# A helical minibinder against an Enterobacteriaceae DUF930 protein

The starting design was a 94-residue minibinder that laid its second helix across a DUF930 domain-containing protein from Enterobacteriaceae, with its first helix touching one edge of the site.

Target sequence: MKNVLNISRSIKKFLIFAAVWSCAVGSACADEHVLNPAQSSYLHSLIKTELRNLDDQNYVNSNWTEAQRVAEFICRPLAQKYVKSLFPKVDKVIMDQGKTNKQRLISSTRLTGNGQYRSGNSWTPFDYECQLSEKTGKALKFNFLSK

Starting binder: QRLRRQREFQRMEQQFDKMMQQKMKQMQKQMKQQHKKSKKSKKKSKKQSNSESGDANEVDEQFRRNEREFDFMYRMMYRQMMKMYEESEAQHQQ

This is the structural model for those sequences.
């Protein structure tokens, strides 16, 4: 428990140095509500179990769109399996590309977006789709989209 | 200047990676020490049937949860660095 808090403090110090690098601009994101109640309940439960720190939960719920939350908490585990099956040396999968975020819930069953994966010290961008269960909210299928 | 900014971003990323790896190793070492203490407590107690299973499983579960939260923090920090880099690049293109 203490070590998680110490890591968080180290990350804050690192962000201070990064802020000297560029001007940070906070923006309010319009939150779409495309998921049905069963899907929303599942997403909420995942956020609670994956993020024990309430400040982190509040940050995600307040600053991310519904599509971004679905990408991170519902789709990313399946995305990681898919990407590692193609490229076994991949060790990180991120479901967005910073400011160039394209995550959108096309419907309650289909998320599209952009992400990136890391192998060694090299990051590779990709576009993706993720199919969701309307009944449970779970991810059913993940694949790259061709550009 | 674009290449200079790219090299500075790569250096920042490498420093961040080293810091996060070091913190993860410290956490793993502390969890192993706690597990070792729990195992010693089992040996001293000759009646170890129920409480010991719960303690060992709890430590392993806490370790895995800490790893997942640590990995989430890594991804959050990387996203922030990417946003700052992209904003800097967009300003230089205007």
């Amino acid at each position: 428990m203490k070590n998680v808090l110490n890591i968080s403090r180290s990350i804050k110090k690192f962000l201070i140095f990064a802020a000297v690098w560029s001007c940070a601009v906070g923006s309010a994101c319009a939150d779409e509500h495309v998921l049905n109640p069963a899907q929303s309940s599942y997403l909420h439960s995942l956020i609670k179990t994956e993020l024990r720190n309430l400040d982190d939960q509040n940050y995600v719920n307040s600053n991310w769109t519904e599509a971004q939350r679905v990408a991170e908490f519902i789709c990313r585990p399946l995305a990681q399996k898919y990407v590692k099956s193609l490229f076994p040396k991949v060790d990180k999968v991120i479901m967005d590309q910073g400011k160039t975020n394209k995550q959108r819930l096309i419907s309650s069953t289909r998320l599209t977006g952009n992400g990136q994966y890391r192998s060694g010290n090299s990051w590779t961008p990709f576009d993706y789709e993720c199919q969701l269960s309307e009944k449970t909210g779970k991810a059913l299928k993940f694949n790259f989209l061709s550009k | 200047q674009r290449l200079r900014r790219q090299r500075e971003f790569q250096r920042m990323e490498q420093q961040f990676d080293k810091m996060m790896q070091q913190k993860m190793k410290q956490m793993q070492k502390q969890m192993k020490q706690q597990h070792k203490k729990s195992k010693k407590s089992k040996k001293k107690s000759k009646k170890q049937s129920n409480s010991e299973s719960g303690d060992a499983n709890e430590v392993d579960e806490q370790f895995r949860r800490n790893e997942r939260e640590f990995d989430f923090m890594y991804r959050m920090m990387y996203r922030q660095m990417m946003k700052m880099y992209e904003e800097s690049e967009a300003q230089h293109q205007q």

All structures here were predicted, and the effect of each mutation was judged from the computed interface rather than measured.

At one end of helix 2, binder R65, N66, R68 and E69 met the target segment from E50 to R52. In the middle, binder F72 and M76 rested on a hydrophobic patch formed by target L51, Y59 and W64, while binder R75 and R79 paired with target acids. Binder Y74 and Y78 lay against the strands carrying target K92, I94, R118 and W123, where E13 and D17 joined them from helix 1.

## The centre of helix 2 and its flanks

The first step, R75A/Y78F, was predicted to weaken binding. Binder R75 had formed a salt bridge with target E72 and lain against target R76 and I94, whereas alanine only grazed E72. Phenylalanine at binder position 78 kept the packing against target I94 and W123 but had no hydroxyl to hydrogen-bond with W123. The pose shifted, and either loss could have been responsible.

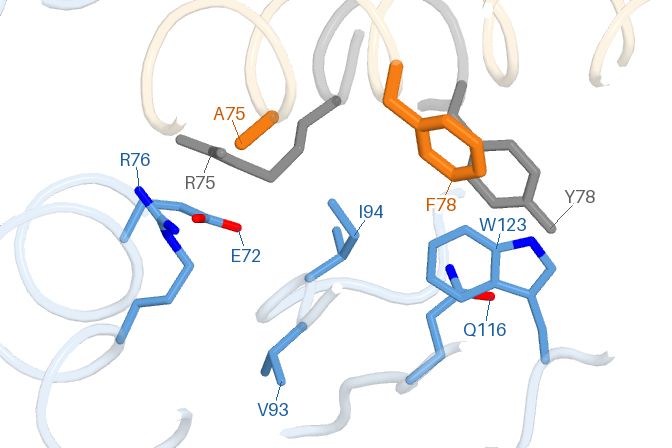
Binder mutations R75A and Y78F, with old side chains in gray and new ones in orange, among target residues in blue, including E72, R76, I94 and W123. In every panel, a dashed line is a polar contact in that particular model; only those that persist from model to model count as bonds in the text.

With E13F/E69W, predicted affinity fell sharply. Binder E13 had hydrogen-bonded to target W123, and binder E69 had held target R52 by both backbone and side chain. The variant could not be placed reliably, so it is only an inference that bulky aromatics suited one or both polar sites poorly.

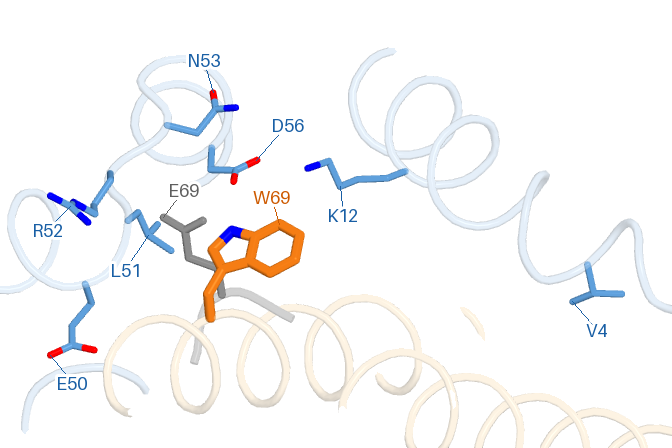
Binder E69W beside target E50, L51, R52, N53 and D56.

R65W/F72K ranked far below the starting design. Binder R65 had leaned on target R52 despite their shared charge, and binder F72 had sat against target L51, W64 and E72. No dependable pose emerged. Burying a lysine charge in a largely hydrophobic patch was a plausible cause, although the tryptophan may have contributed.

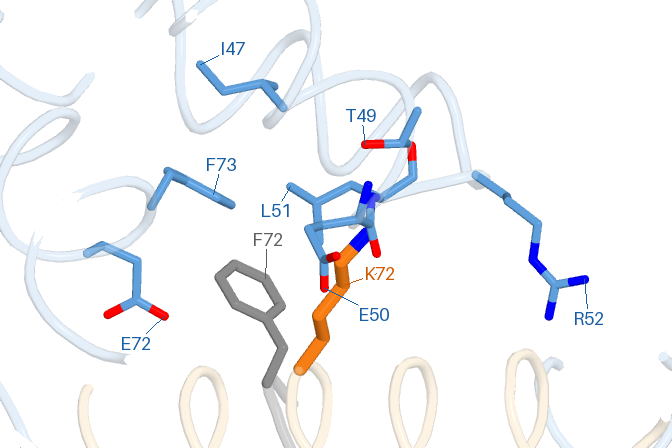
Binder F72K, laid onto the earlier design's pose, near target L51, E72 and F73.

F9Y/D17N scored below the starting design. Binder F9 had no consistent partner, but binder D17 had formed a salt bridge with target R118, which a neutral amide cannot do. That lost charge was the simplest explanation, though the variant's placement was too uncertain to show new contacts.

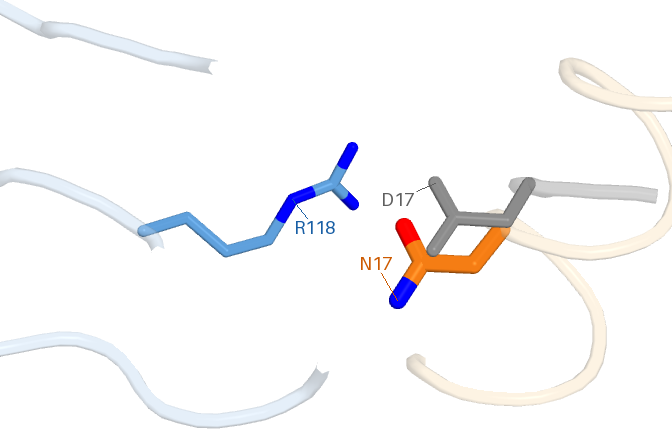
Binder D17N and target R118.

The next step, M12F/E86R, lowered predicted affinity. On helix 1, the phenylalanine reached target I7 and I11, where methionine had made no lasting contact. Binder R86 still lay against target K99 but lacked the glutamate's hydrogen bond to its backbone. Binder D71 also lost its salt bridge to target R76, and binder M76 its contact with target W64, so the losses apparently outweighed the added packing.

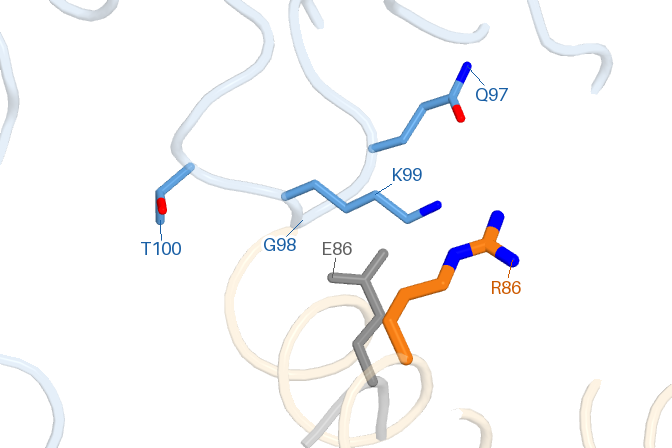
Binder E86R alongside target Q97, G98, K99 and T100.

## The strand face around target R118 and W123

R68S/Y74W was predicted to strengthen binding and became the parent sequence. Binder Y74 had touched target K92 and hydrogen-bonded to target R118; the larger indole spread across K92, R118 and W123. Such a ring suits a surface made of long basic side chains and another aromatic. At binder position 68, serine replaced a salt bridge to target E50 with a hydrogen bond.

The pose shifted, pairing binder E13 with target R118 and bringing binder F72 against target F73, while binder D71 lost both its salt bridges. The broader tryptophan packing offered a likely explanation, but neither mutation was tested alone.

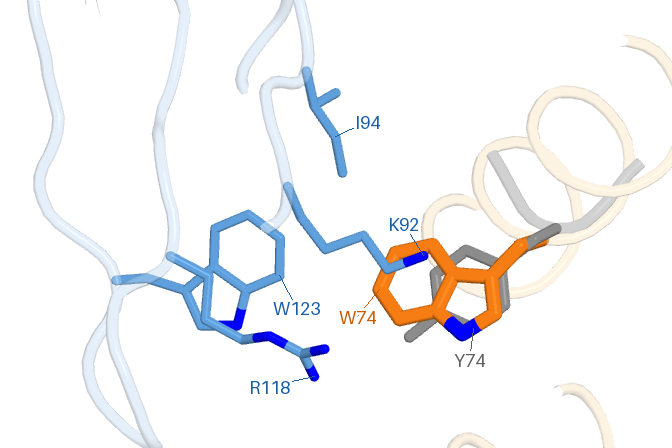
Binder Y74W with target K92, I94, R118 and W123.

Y78K/K83N ranked lower than this new parent sequence. Binder K78 still reached target I94 and W123, but without the tyrosine's ring or its hydrogen bond to W123. Binder N83 gained a hydrogen bond to the backbone of target K99, where the lysine had held no steady contact. The binder moved, and its E13 and D17 both lost their salt bridges to target R118, which the new contacts apparently did not offset.

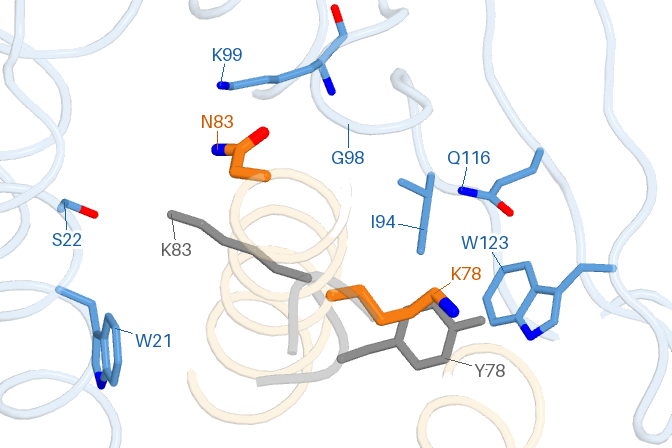
Binder Y78K and K83N with target I94, G98, K99 and W123.

E13V/R75E brought a large drop in predicted affinity. Valine at binder position 13 gave up the links to target R118 and W123. Reversing the charge at binder position 75 created a salt bridge with target R76 but set an acid beside target E72. Binder Y78 also lost its hydrogen bond. Pairing with target E72 may have mattered more than avoiding R76, although the helix 1 losses confounded that reading.

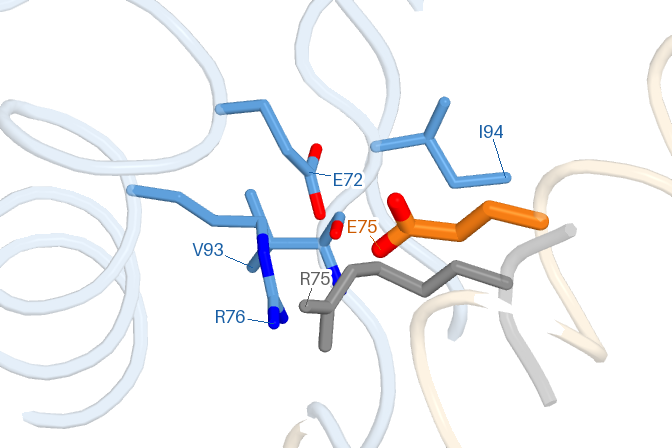
Binder R75E among target E72, R76, V93 and I94.

## Along the length of helix 2

Q62D/M82R scored above the parent sequence, and both mutations were carried forward. Binder Q62 had only brushed target R52, and neither new side chain made a persistent contact. Binder N66 lost its hydrogen bond to target R52, and binder R79 its packing against target W64. The contacts did not explain the gain.

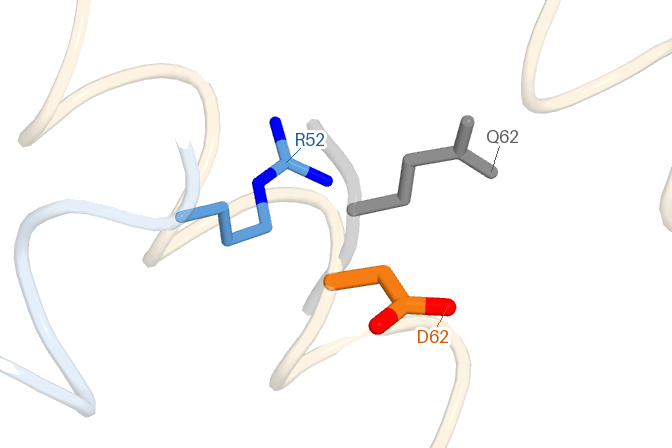
Binder Q62D and target R52.

N66D/Y78F was predicted to weaken binding greatly. Binder D66 made a salt bridge with target R52, which the asparagine had scarcely reached. Binder F78, however, kept only its packing on target W123, losing both the hydrogen bond and the contact with target I94. Target R118 also lost its links to binder E13 and W74, and binder R64 its salt bridge to target E50. As in the first step, the tyrosine hydroxyl was implicated without being isolated.

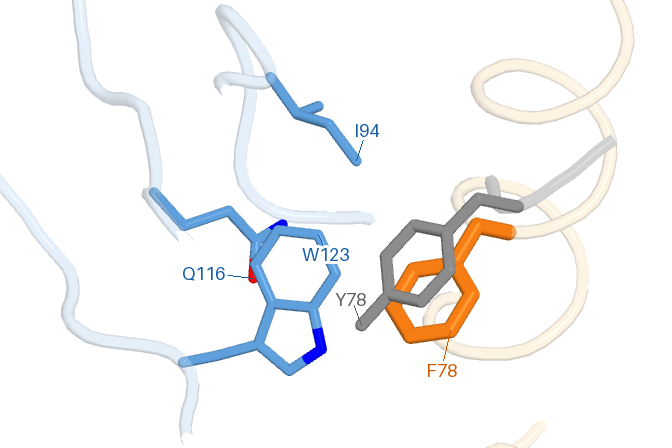
Binder Y78F near target I94, Q116 and W123.

Predicted affinity fell with R79K/E86Y. Lysine preserved the arginine's salt bridges to target E72 and D96, and tyrosine traded a glancing contact with target K99 for packing on Q97. The pose shifted, though, separating binder W74 from target R118 and breaking the polar bonds from binder R64 and S68 to target E50. The cost may therefore have arisen away from the mutated sites.

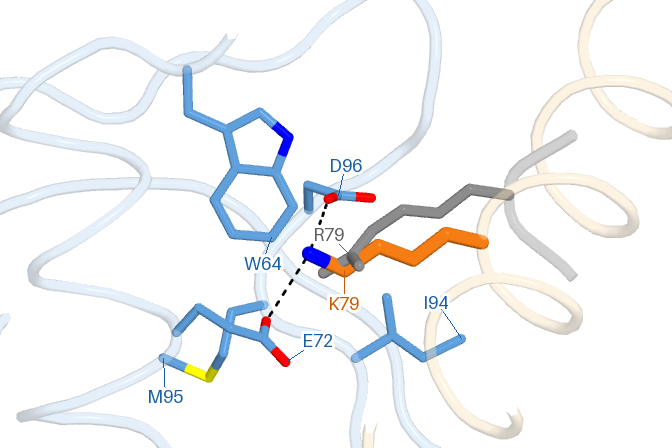
Binder R79K with target W64, E72, I94 and D96.

M76V/Q80I ranked below the parent sequence. Binder M76 had nestled against target Y59 and W64, which the shorter valine hardly reached. Isoleucine at binder position 80 firmed up a marginal contact with target A18, probably a poor exchange for the aromatic patch. Both new residues were also β-branched, a shape that helices generally accommodate less well.

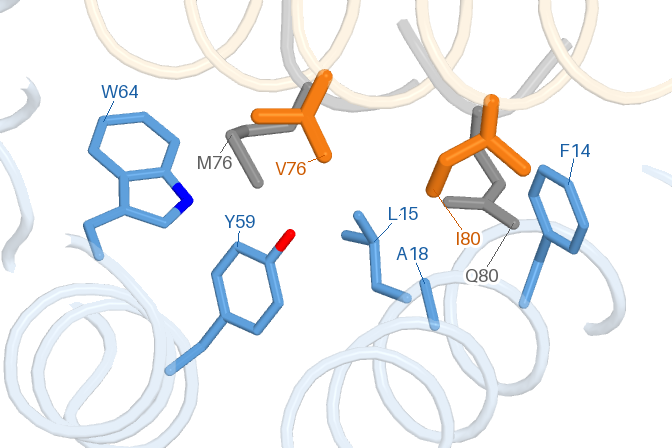
Binder M76V and Q80I with target L15, A18, Y59 and W64.

K43E/N66D lowered predicted affinity. Binder position 43 had no regular target partner before or after. Binder D66 again paired with target R52, and binder R64 again lost its salt bridge to target E50, suggesting that N66D merely exchanged one ion pair for another. The fall was smaller than with N66D/Y78F, consistent with an added penalty for changing the tyrosine.

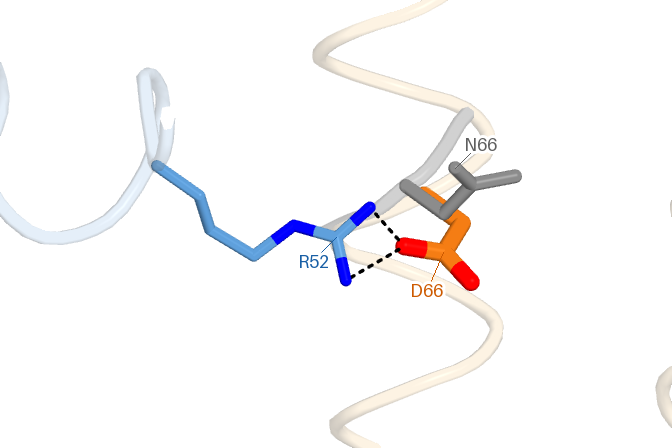
Binder N66D and target R52.

D17E/R75Y scored below the parent sequence. The longer acid at binder position 17 kept its salt bridge to target R118. Binder Y75 lay against target W64, I94 and D96 and hydrogen-bonded to D96, but could not replace the arginine's salt bridge to target E72. In the shifted pose, binder E13 lost both its partners. All three replacements of binder R75 had now accompanied a fall, pointing to a role for its positive charge.

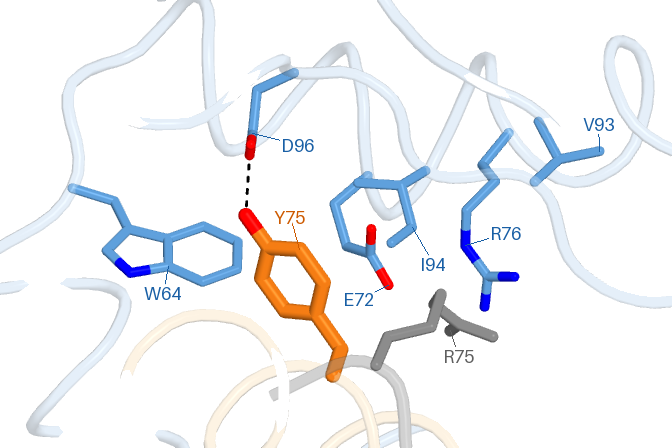
Binder R75Y among target W64, E72, R76, I94 and D96.

## The loop around target R52

E13M/E69R was predicted to weaken binding. Methionine did not maintain the bonds from binder position 13 to target R118 and W123. Binder E69 had hydrogen-bonded to the backbone of target R52 and N53 and formed a salt bridge with R52, though it sat close to the acidic target D56. Arginine instead bonded to the backbone of target T49 and put its charge beside R52 as the pose shifted. Both mutations plausibly carried a cost.

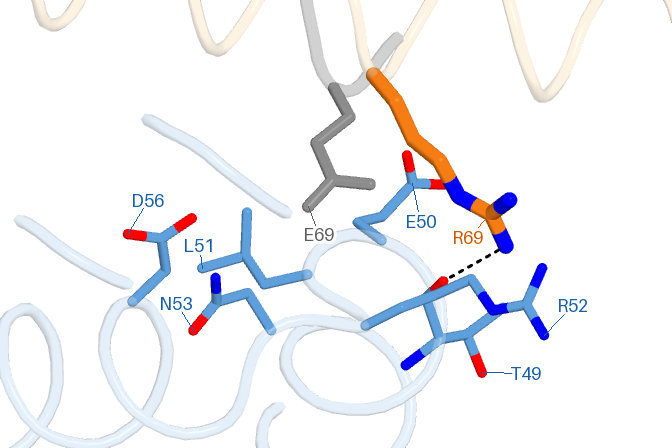
Binder E69R beside target T49, R52, N53 and D56.

With R65Q/E69Q, predicted affinity rose, and the pair was kept. Binder Q65 still rested on target R52, now without charge repulsion, and added hydrogen bonds to the backbone of target K48 and T49. Binder Q69 gave up the salt bridge but retained the backbone bonds to target R52 and N53, and it hydrogen-bonded to target D56, previously a like-charged neighbour. Binder D62, R64 and S68 gained hydrogen bonds nearby. Amides both donate and accept, which probably suited a loop of mixed charge and accessible backbone.

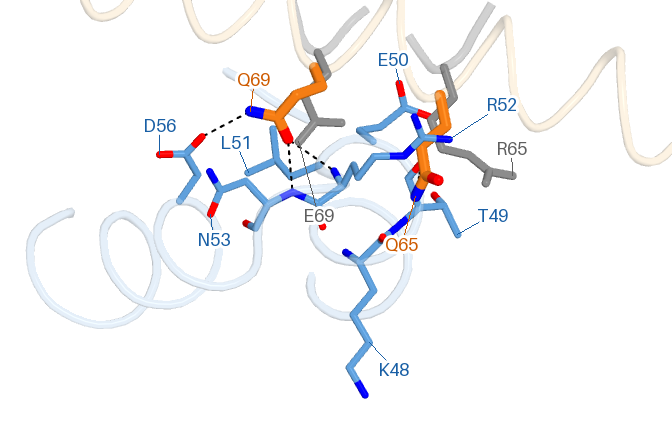
Binder R65Q and E69Q with target K48, T49, R52, N53 and D56.

## The interface as a whole

The best design combined R68S/Y74W, Q62D/M82R and R65Q/E69Q. It ranked far above the start, and its interface was predicted with confidence.

Final binder: QRLRRQREFQRMEQQFDKMMQQKMKQMQKQMKQQHKKSKKSKKKSKKQSNSESGDANEVDEDFRQNESQFDFMWRMMYRQMRKMYEESEAQHQQ

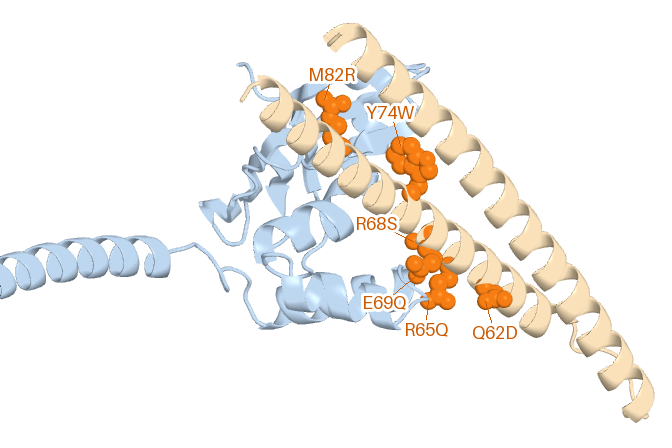
The final complex, with the target in pale blue, the binder in pale orange and the side chains that differ from the start as orange spheres.

Because mutations came in pairs, the preferences at single positions remained inferences. The predictions favored a core of large hydrophobic side chains: binder F72 and M76 on the patch around target W64, and binder W74 and Y78 on the strands around target W123, with the tyrosine hydroxyl intact. Around that core they favored matched charges, with binder R75 and R79 facing target E72, R79 also reaching target D96, and binder E13 and D17 facing target R118. Along target K48 to D56, they favored neutral hydrogen-bonding residues at binder positions 65, 68 and 69, supported by binder R64 against target E50.

The predictions disfavored variants that put a charge at binder position 72, shortened 76, removed the hydroxyl at 78 or the positive charge at 75, made 13 hydrophobic, or placed tryptophan or arginine at 69. Extra packing at the rim or a new salt bridge did not raise predicted affinity when these central contacts were given up in exchange.